Client: The target is a bacterial acyl-CoA thioesterase, or possibly one domain of it: MVRHAIQVRVRYVDTDQMGVAHHARYFEWFEMGRTELIRSLGLPYKRLEESGYHLPVVEASAQYRSPARYDDLLTVEAAVDGKVGARLRISYAVRRGEELLATGYTVHAFLDRQGRPVRPPKAFLEVLWSKEGREPGHEVEVSETRGGGGRRRE

The starting nanobody, numbered sequentially along its chain, is: DVQLVESGGGLVQPGGSLRLSCAASGRMSDFAMMGWFRQAPGKAREFVVAISWDGSPYDAVSLEGRFTISRDNAKNTVYLQINSLRPEDTAVYYCASTEDFPISPKGFQKYADDWGQGTLVTVSS

The predicted pose of the binder on its target:
Amino acid sequence: MVRHAIQVRVRYVDTDQMGVAHHARYFEWFEMGRTELIRSLGLPYKRLEESGYHLPVVEASAQYRSPARYDDLLTVEAAVDGKVGARLRISYAVRRGEELLATGYTVHAFLDRQGRPVRPPKAFLEVLWSKEGREPGHEVEVSETRGGGGRRRE
Amino acid sequence: DVQLVESGGGLVQPGGSLRLSCAASGRMSDFAMMGWFRQAPGKAREFVVAISWDGSPYDAVSLEGRFTISRDNAKNTVYLQINSLRPEDTAVYYCASTEDFPISPKGFQKYADDWGQGTLVTVSS
């Protein structure tokens, strides 16, 4: 399983007047998480763009279980779902210690420089393959719920 | 819907070789990956080897060197060459296909779109 985790400190700018992180901030944290996930594979997103590919978000979803609050230290884990087709789906889990605060996913299209749909680049697919099928650390099976709407994010 | 039909199984002596075939009813180029799994009696199904649409092989770490996958697009068929057969290779061998690229053997097993019925390989002791 291809996954990566980062830490994010909740700041005042992230919160409403009650000290609770605004729901939209989670999508920025998802972006931070997936950016480092793709970097950890040796194929940073910037390099994919330089090679003539765009991976825009075409769907985003979050489920909120418990609020994140000012000064919480969050672990944001991003994981590539177990297959890649015309779309790339990345799942997210946001935790405070062991407490699961939120889950979510983003779906990305593969486009060429002209914005036309393309098959995922072979080099991208090759770095995702794990010969043993062993999953590192904890399972990230937190985003199997149906996502209704979404908004585009980088 | 794609049908996959395995053939070529049988009884062989240790140290022998066997070639399995998997004929697909769909176009071979439409699959991101095709591959082979096996299941020994009383054991979980395990990944053996796969081949992507461009002919790149993906093999199990513990089995490398004895199992070779190839494809023939004109015959719409994938082959598994098994060399230096051992009694522990005794299993039912299954062909599988996916339209999407699985990122691991576990993903391949979970997300395979089609499975064959299997062909039995028995290696005598």

Consultant: Every structure and effect on binding here is a computational prediction, not a measurement.

Client: Would changing the binder's serine 56 to aspartate and phenylalanine 101 to tryptophan improve it?

Consultant: Yes, an improvement is predicted. In CDR2, Asp56 turns a hydrogen bond with target Lys122 into a salt bridge, though near the like-charged Glu126. In CDR3, Trp101 keeps the backbone bond to target Val84 and contacts with Leu125 and Trp129, while reaching Lys122 and hydrogen-bonding to Leu125's backbone. Either change could be responsible, and both enter the parent sequence.

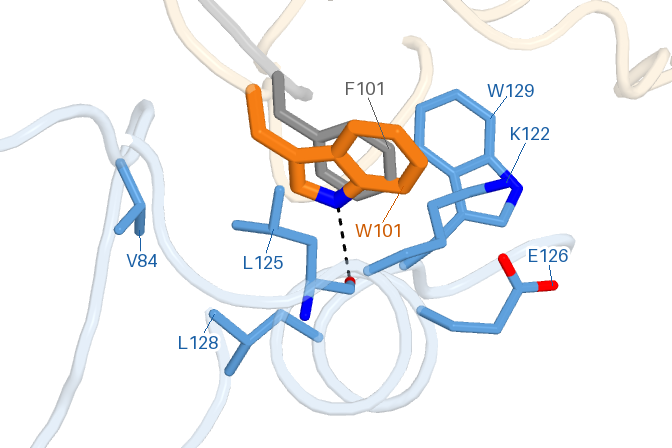
Phenylalanine 101 to tryptophan near target Val84, Leu125 and Trp129, with the old side chain gray, the new orange and target residues blue. Only one of the repeated predictions is pictured each time, with dashes for its possible hydrogen bonds; the text counts only contacts that most of the models share.

Client: Should I expect tyrosine 58 to serine to boost binding?

Consultant: No, expect a steep decline. Tyr58 hydrogen-bonds to target Glu126 and rests against Trp129. Serine is probably too short for either job, and the mutant cannot be placed reliably on the target.

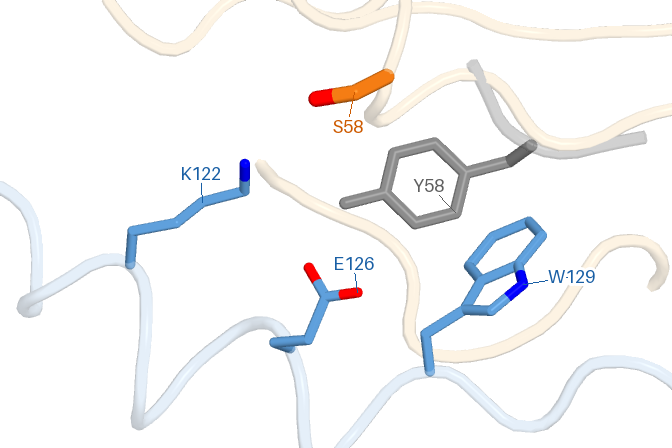
Tyrosine 58 to serine, overlaid on the parent's pose, near target Glu126 and Trp129.

Client: How does aspartate 56 to phenylalanine rank against the parent sequence?

Consultant: Below it in predicted binding. The salt bridge to target Lys122 disappears, and the ring only grazes Lys122 and Glu126. The attraction to the lysine seems to outweigh any repulsion from the glutamate, so Asp56 stays.

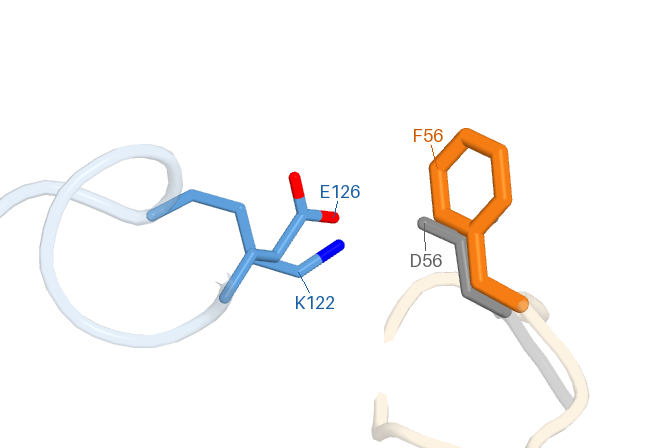
Aspartate 56 to phenylalanine beside target Lys122 and Glu126.

Client: After tryptophan 101 to isoleucine and isoleucine 103 to arginine, does it bind more or less avidly?

Consultant: Far less avidly, the prediction suggests, with no dependable binding arrangement. In the parent, Ile103 lies against target Val80 and Leu128, a greasy spot likely to disfavor a charge. Isoleucine at 101 also lacks tryptophan's broad ring and side-chain hydrogen bond. Either could do the damage.

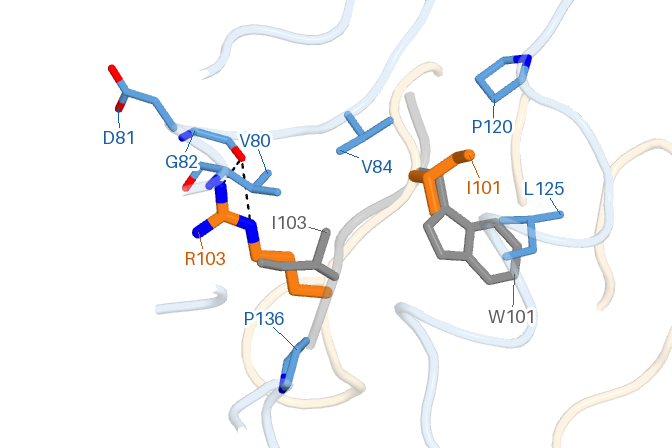
Tryptophan 101 to isoleucine and isoleucine 103 to arginine, with target Val80, Val84 and Leu125.

Client: Would a mutant with phenylalanine 31 to tyrosine and tyrosine 58 to phenylalanine be an upgrade?

Consultant: No, a predicted setback. Tyr31 in CDR1 makes firmer contact with target Arg119. Phe58 still meets target Trp129 but has no hydroxyl to bond with Glu126. That loss is a plausible cause, though this pair doesn't isolate it.

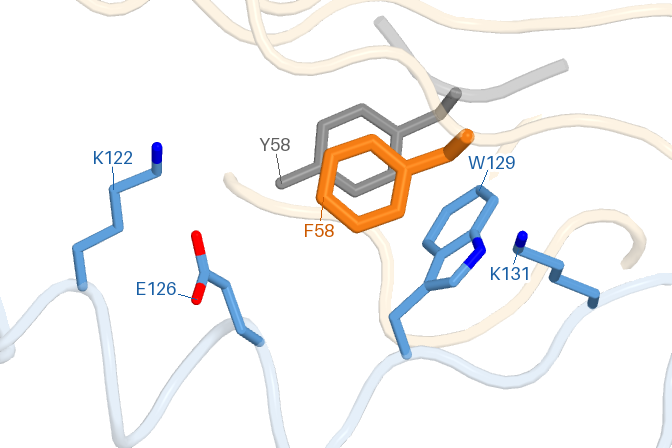
Tyrosine 58 to phenylalanine near target Glu126 and Trp129.

Client: Should proline 105 to glycine with lysine 106 to tyrosine strengthen binding?

Consultant: No, a decline is expected. Tyr106 reaches target Pro136, where the lysine had no lasting contact, but Gly105 gives up most of proline's contact with target Trp129. Glycine may also loosen CDR3.

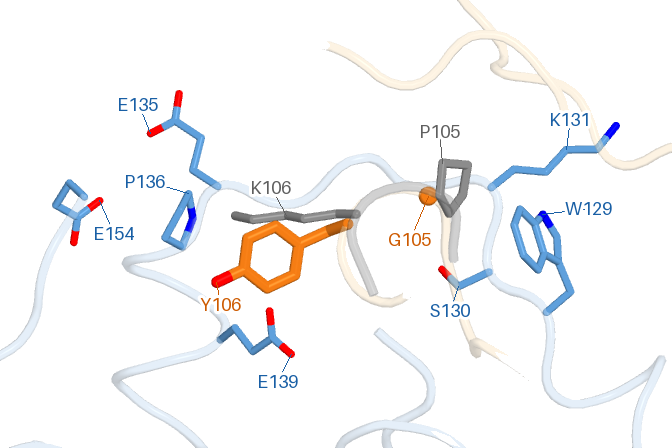
Proline 105 to glycine and lysine 106 to tyrosine near target Trp129 and Pro136.

Client: Where does phenylalanine 31 to lysine rank?

Consultant: Level with the parent in the predictions. Phe31 only brushes target Arg119, and lysine finds no consistent partner, so little seems at stake. The parent sequence stays.

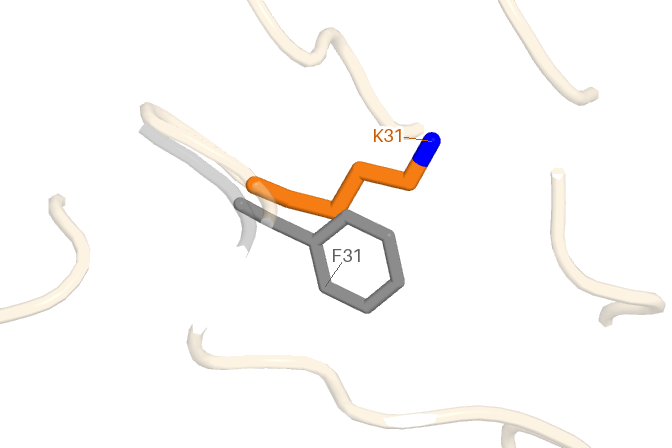
Phenylalanine 31 to lysine, with no target residue near enough to draw.

Client: Does isoleucine 103 to leucine make it bind more or less avidly?

Consultant: More avidly, by the prediction. Leucine keeps the contacts with target Val80 and Leu128 and the backbone bond to Ser130, but loses others, including the backbone bond to Gly82. The binder shifts, and its Thr98 gains a hydrogen bond to target Lys83. Leucine's branching may fit better, though contacts alone don't explain the gain. Leu103 joins the parent sequence.

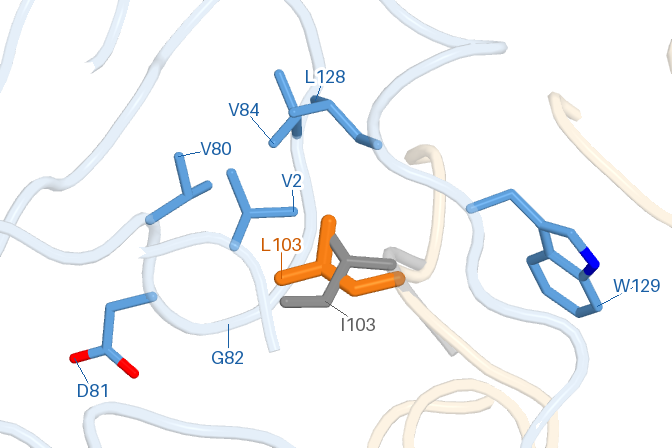
Isoleucine 103 to leucine among target Val80, Gly82 and Leu128.

Client: Would swapping in aspartate 100 to methionine and tryptophan 101 to tyrosine help?

Consultant: No, a major setback is predicted, with no trustworthy placement on the target. Asp100 normally lies along target Lys83, Val84 and Gly85. Methionine removes its charge beside that lysine, while tyrosine may not reproduce Trp101's fit against target Leu125 and Trp129. Their effects can't be separated.

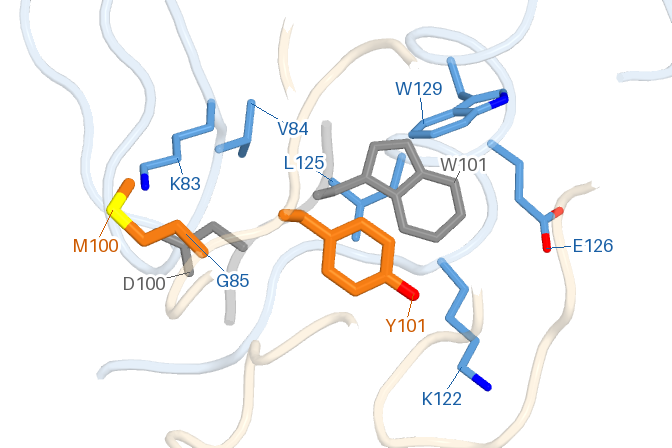
Aspartate 100 to methionine and tryptophan 101 to tyrosine near target Lys83, Val84 and Leu125.

Client: Should I expect a boost from methionine 33 to tryptophan and proline 105 to phenylalanine?

Consultant: No, expect a sharp drop. Trp33 still touches target Trp129, but Phe105 leaves it for Lys131, Glu132 and Gly133, and the binder's framework Phe47 loses it too. The larger rings may crowd the residues gathered around that tryptophan.

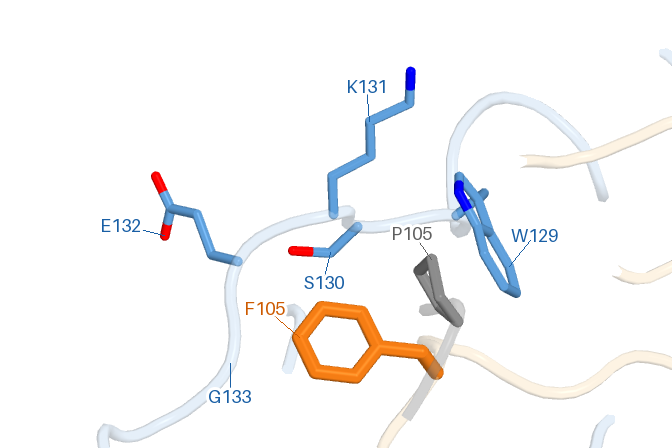
Proline 105 to phenylalanine near target Trp129, Lys131, Glu132 and Gly133.

Client: How should I rank serine 52 to leucine with aspartate 100 to serine?

Consultant: Far below the parent, as computed, and without a convincing bound position. Leucine cannot make Ser52's hydrogen bond to target Lys122, and serine offers less surface and no charge beside target Lys83. Both sites may matter.

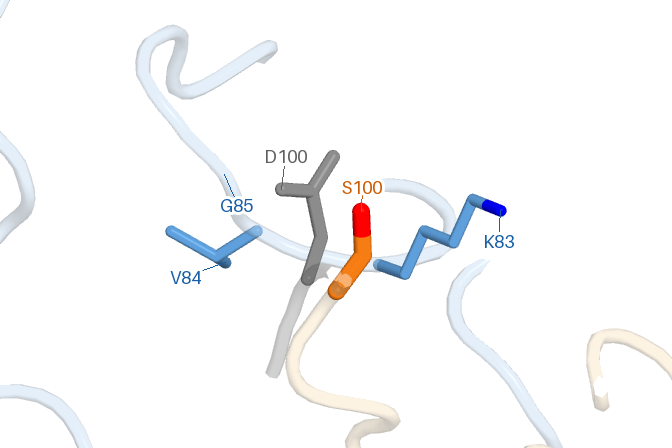
Aspartate 100 to serine beside target Lys83, Val84 and Gly85.

Client: With tryptophan 101 to histidine and proline 105 to glycine, is binding tighter or looser?

Consultant: Much looser, the model suggests. His101 keeps the hydrogen bonds to the backbones of target Val84 and Leu125 but no longer reaches Lys122 or Trp129, and Gly105 scarcely meets Trp129. The binder shifts, and CDR2 loses part of its hold on target Lys122. Those preserved bonds apparently cannot replace the lost packing.

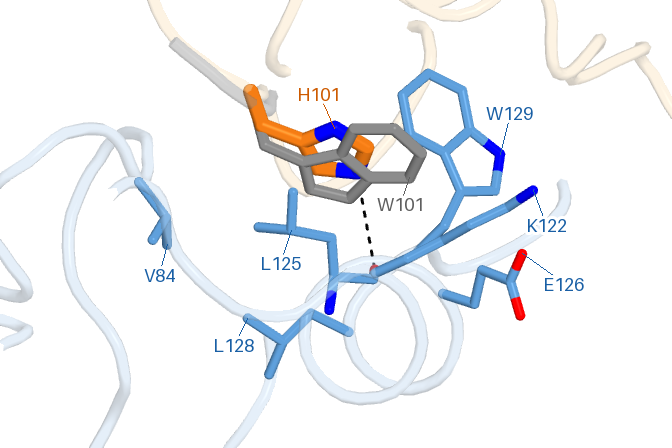
Tryptophan 101 to histidine near target Val84, Leu125 and Trp129.

Client: Would phenylalanine 31 to alanine improve on the parent sequence?

Consultant: No, it's predicted to be a lateral move, and we keep the parent. Both residues only skim target Arg119. As with lysine here, losing the ring seems to cost little.

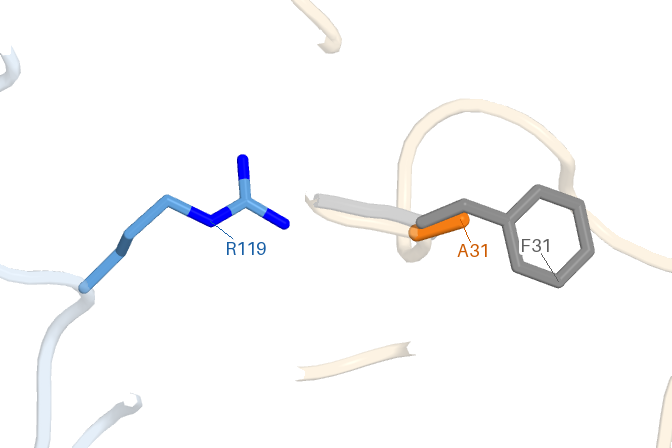
Phenylalanine 31 to alanine near target Arg119.

Client: Should serine 29 to tryptophan with lysine 106 to tyrosine boost binding?

Consultant: No, expect no change, so neither is adopted. Trp29 loses serine's faint touch on target Arg119, while Tyr106 trades target Gly133 for Arg134, Glu135 and Pro136. Since Tyr106 appears tolerated, Gly105 becomes the likelier cause of their earlier joint decline.

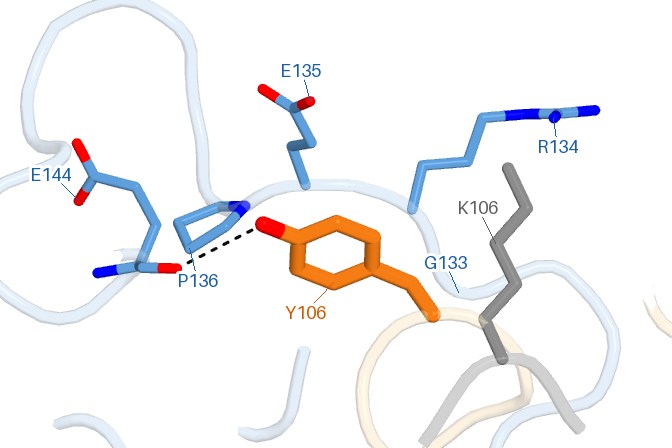
Lysine 106 to tyrosine along target Gly133, Arg134, Glu135 and Pro136.

Client: How does leucine 103 to phenylalanine rank?

Consultant: Below the parent in predicted binding. The ring retains target Val80 and Leu128 and spreads onto Val2 and the stretch from Asp81 to Val84. However, the binder's Thr98 and Tyr111 lose their hydrogen bonds to target Lys83, even as Asp100 gains a salt bridge there. The extra bulk may displace its neighbors.

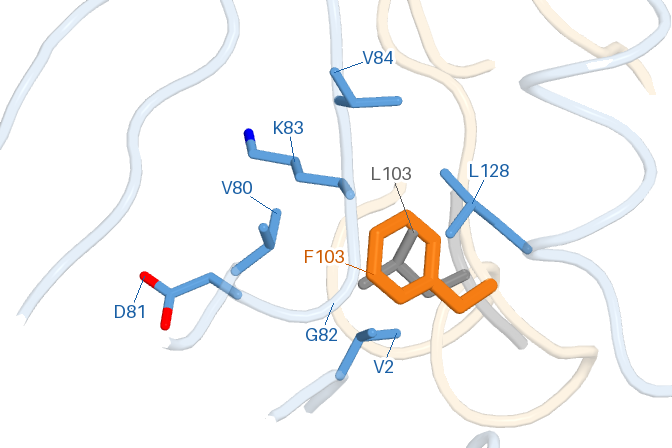
Leucine 103 to phenylalanine among target Val2, Val80, Val84 and Leu128.

Client: After alanine 32 to serine, does it bind more or less avidly?

Consultant: Apparently neither, as predicted binding looks unchanged. Both small side chains sit at the fringe of target Arg119, and the hydroxyl finds no partner. Ala32 stays.

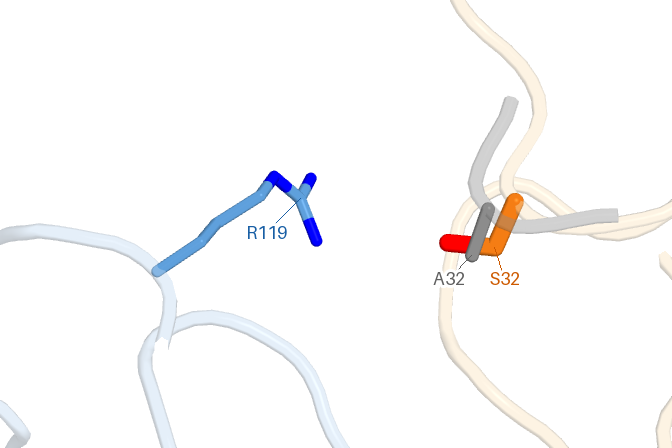
Alanine 32 to serine near target Arg119.

Client: Would the serine 104 to lysine mutant be a better choice?

Consultant: No, a large setback is predicted, with no reliable bound structure. Ser104 hydrogen-bonds to the backbone of target Arg134. A long, charged lysine probably cannot fit that close approach.

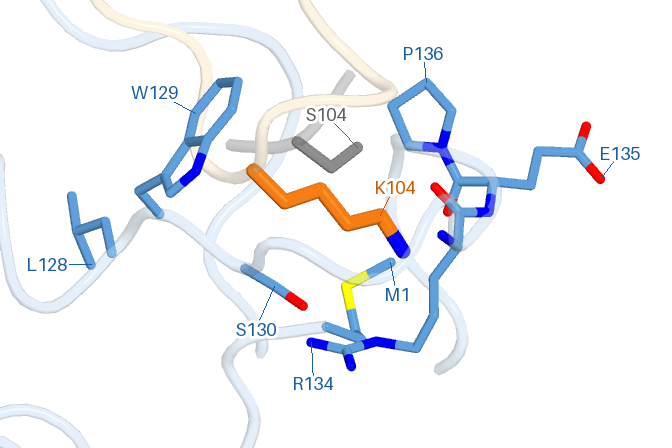
Serine 104 to lysine, overlaid on the parent's pose, near target Ser130, Arg134 and Pro136.

Client: Should I expect tryptophan 101 to histidine with tyrosine 111 to aspartate to help?

Consultant: No, expect a severe decline. His101 still touches target Leu125 and Trp129 but loses Lys122 and the hydrogen bond to Leu125. Asp111 stays against target Lys83, giving up tyrosine's backbone bond there and its contacts with Gly82 and Pro136. The binder shifts, and CDR2 loses hydrogen bonds to target Lys122 and Glu126. Both smaller side chains may contribute.

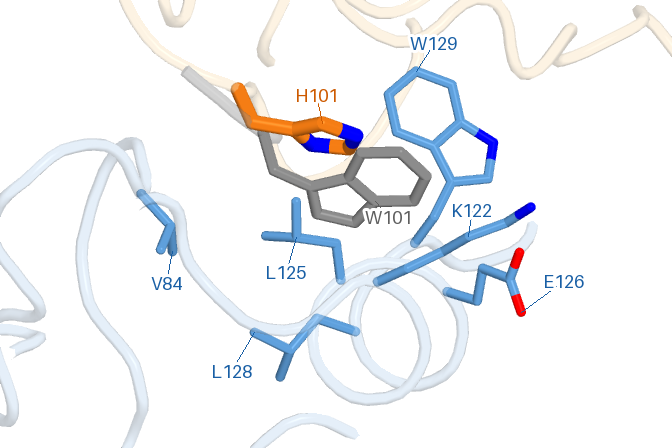
Tryptophan 101 to histidine near target Lys122, Leu125 and Trp129.

Client: Which design comes out best?

Consultant: The one carrying Asp56, Trp101 and Leu103, predicted to bind better than the start and with a confidently modelled interface: DVQLVESGGGLVQPGGSLRLSCAASGRMSDFAMMGWFRQAPGKAREFVVAISWDGDPYDAVSLEGRFTISRDNAKNTVYLQINSLRPEDTAVYYCASTEDWPLSPKGFQKYADDWGQGTLVTVSS

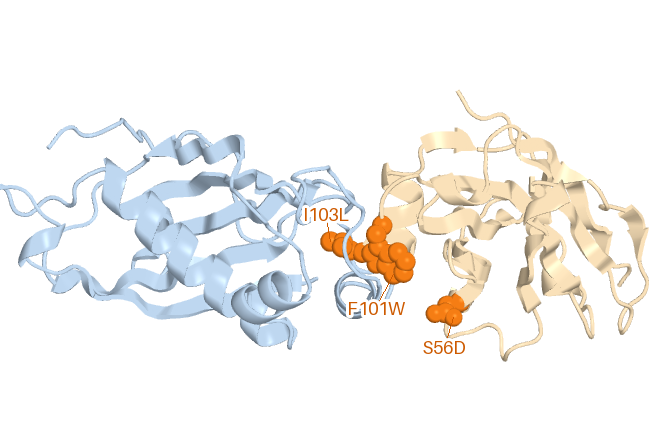
The final complex, with the target pale blue, the binder pale orange and the changed side chains as orange spheres.

Client: What does this target want from a binder?

Consultant: The predictions favor a closely fitted CDR3. That means tryptophan at 101 against target Leu125 and Trp129, a medium aliphatic leucine at 103 against target Val80 and Leu128, and a small serine at 104 bonding to the target's backbone. Pro105, Asp100 and Tyr111 look worth keeping, although they, like Trp101, were only changed in pairs.

In CDR2, the predictions favor polar partners for target Lys122, namely Ser52, Asp54 and Asp56, and a tyrosine at 58 whose ring meets target Trp129 while its hydroxyl reaches Glu126. Binder positions 29, 31, 32 and 106 appear tolerant but offer no gain.

They argue against shrinking the aromatics at 58 and 101, adding bulk at 103 or around target Trp129, putting long positive side chains at 103 or 104, and replacing target Lys122's partners with hydrophobic residues.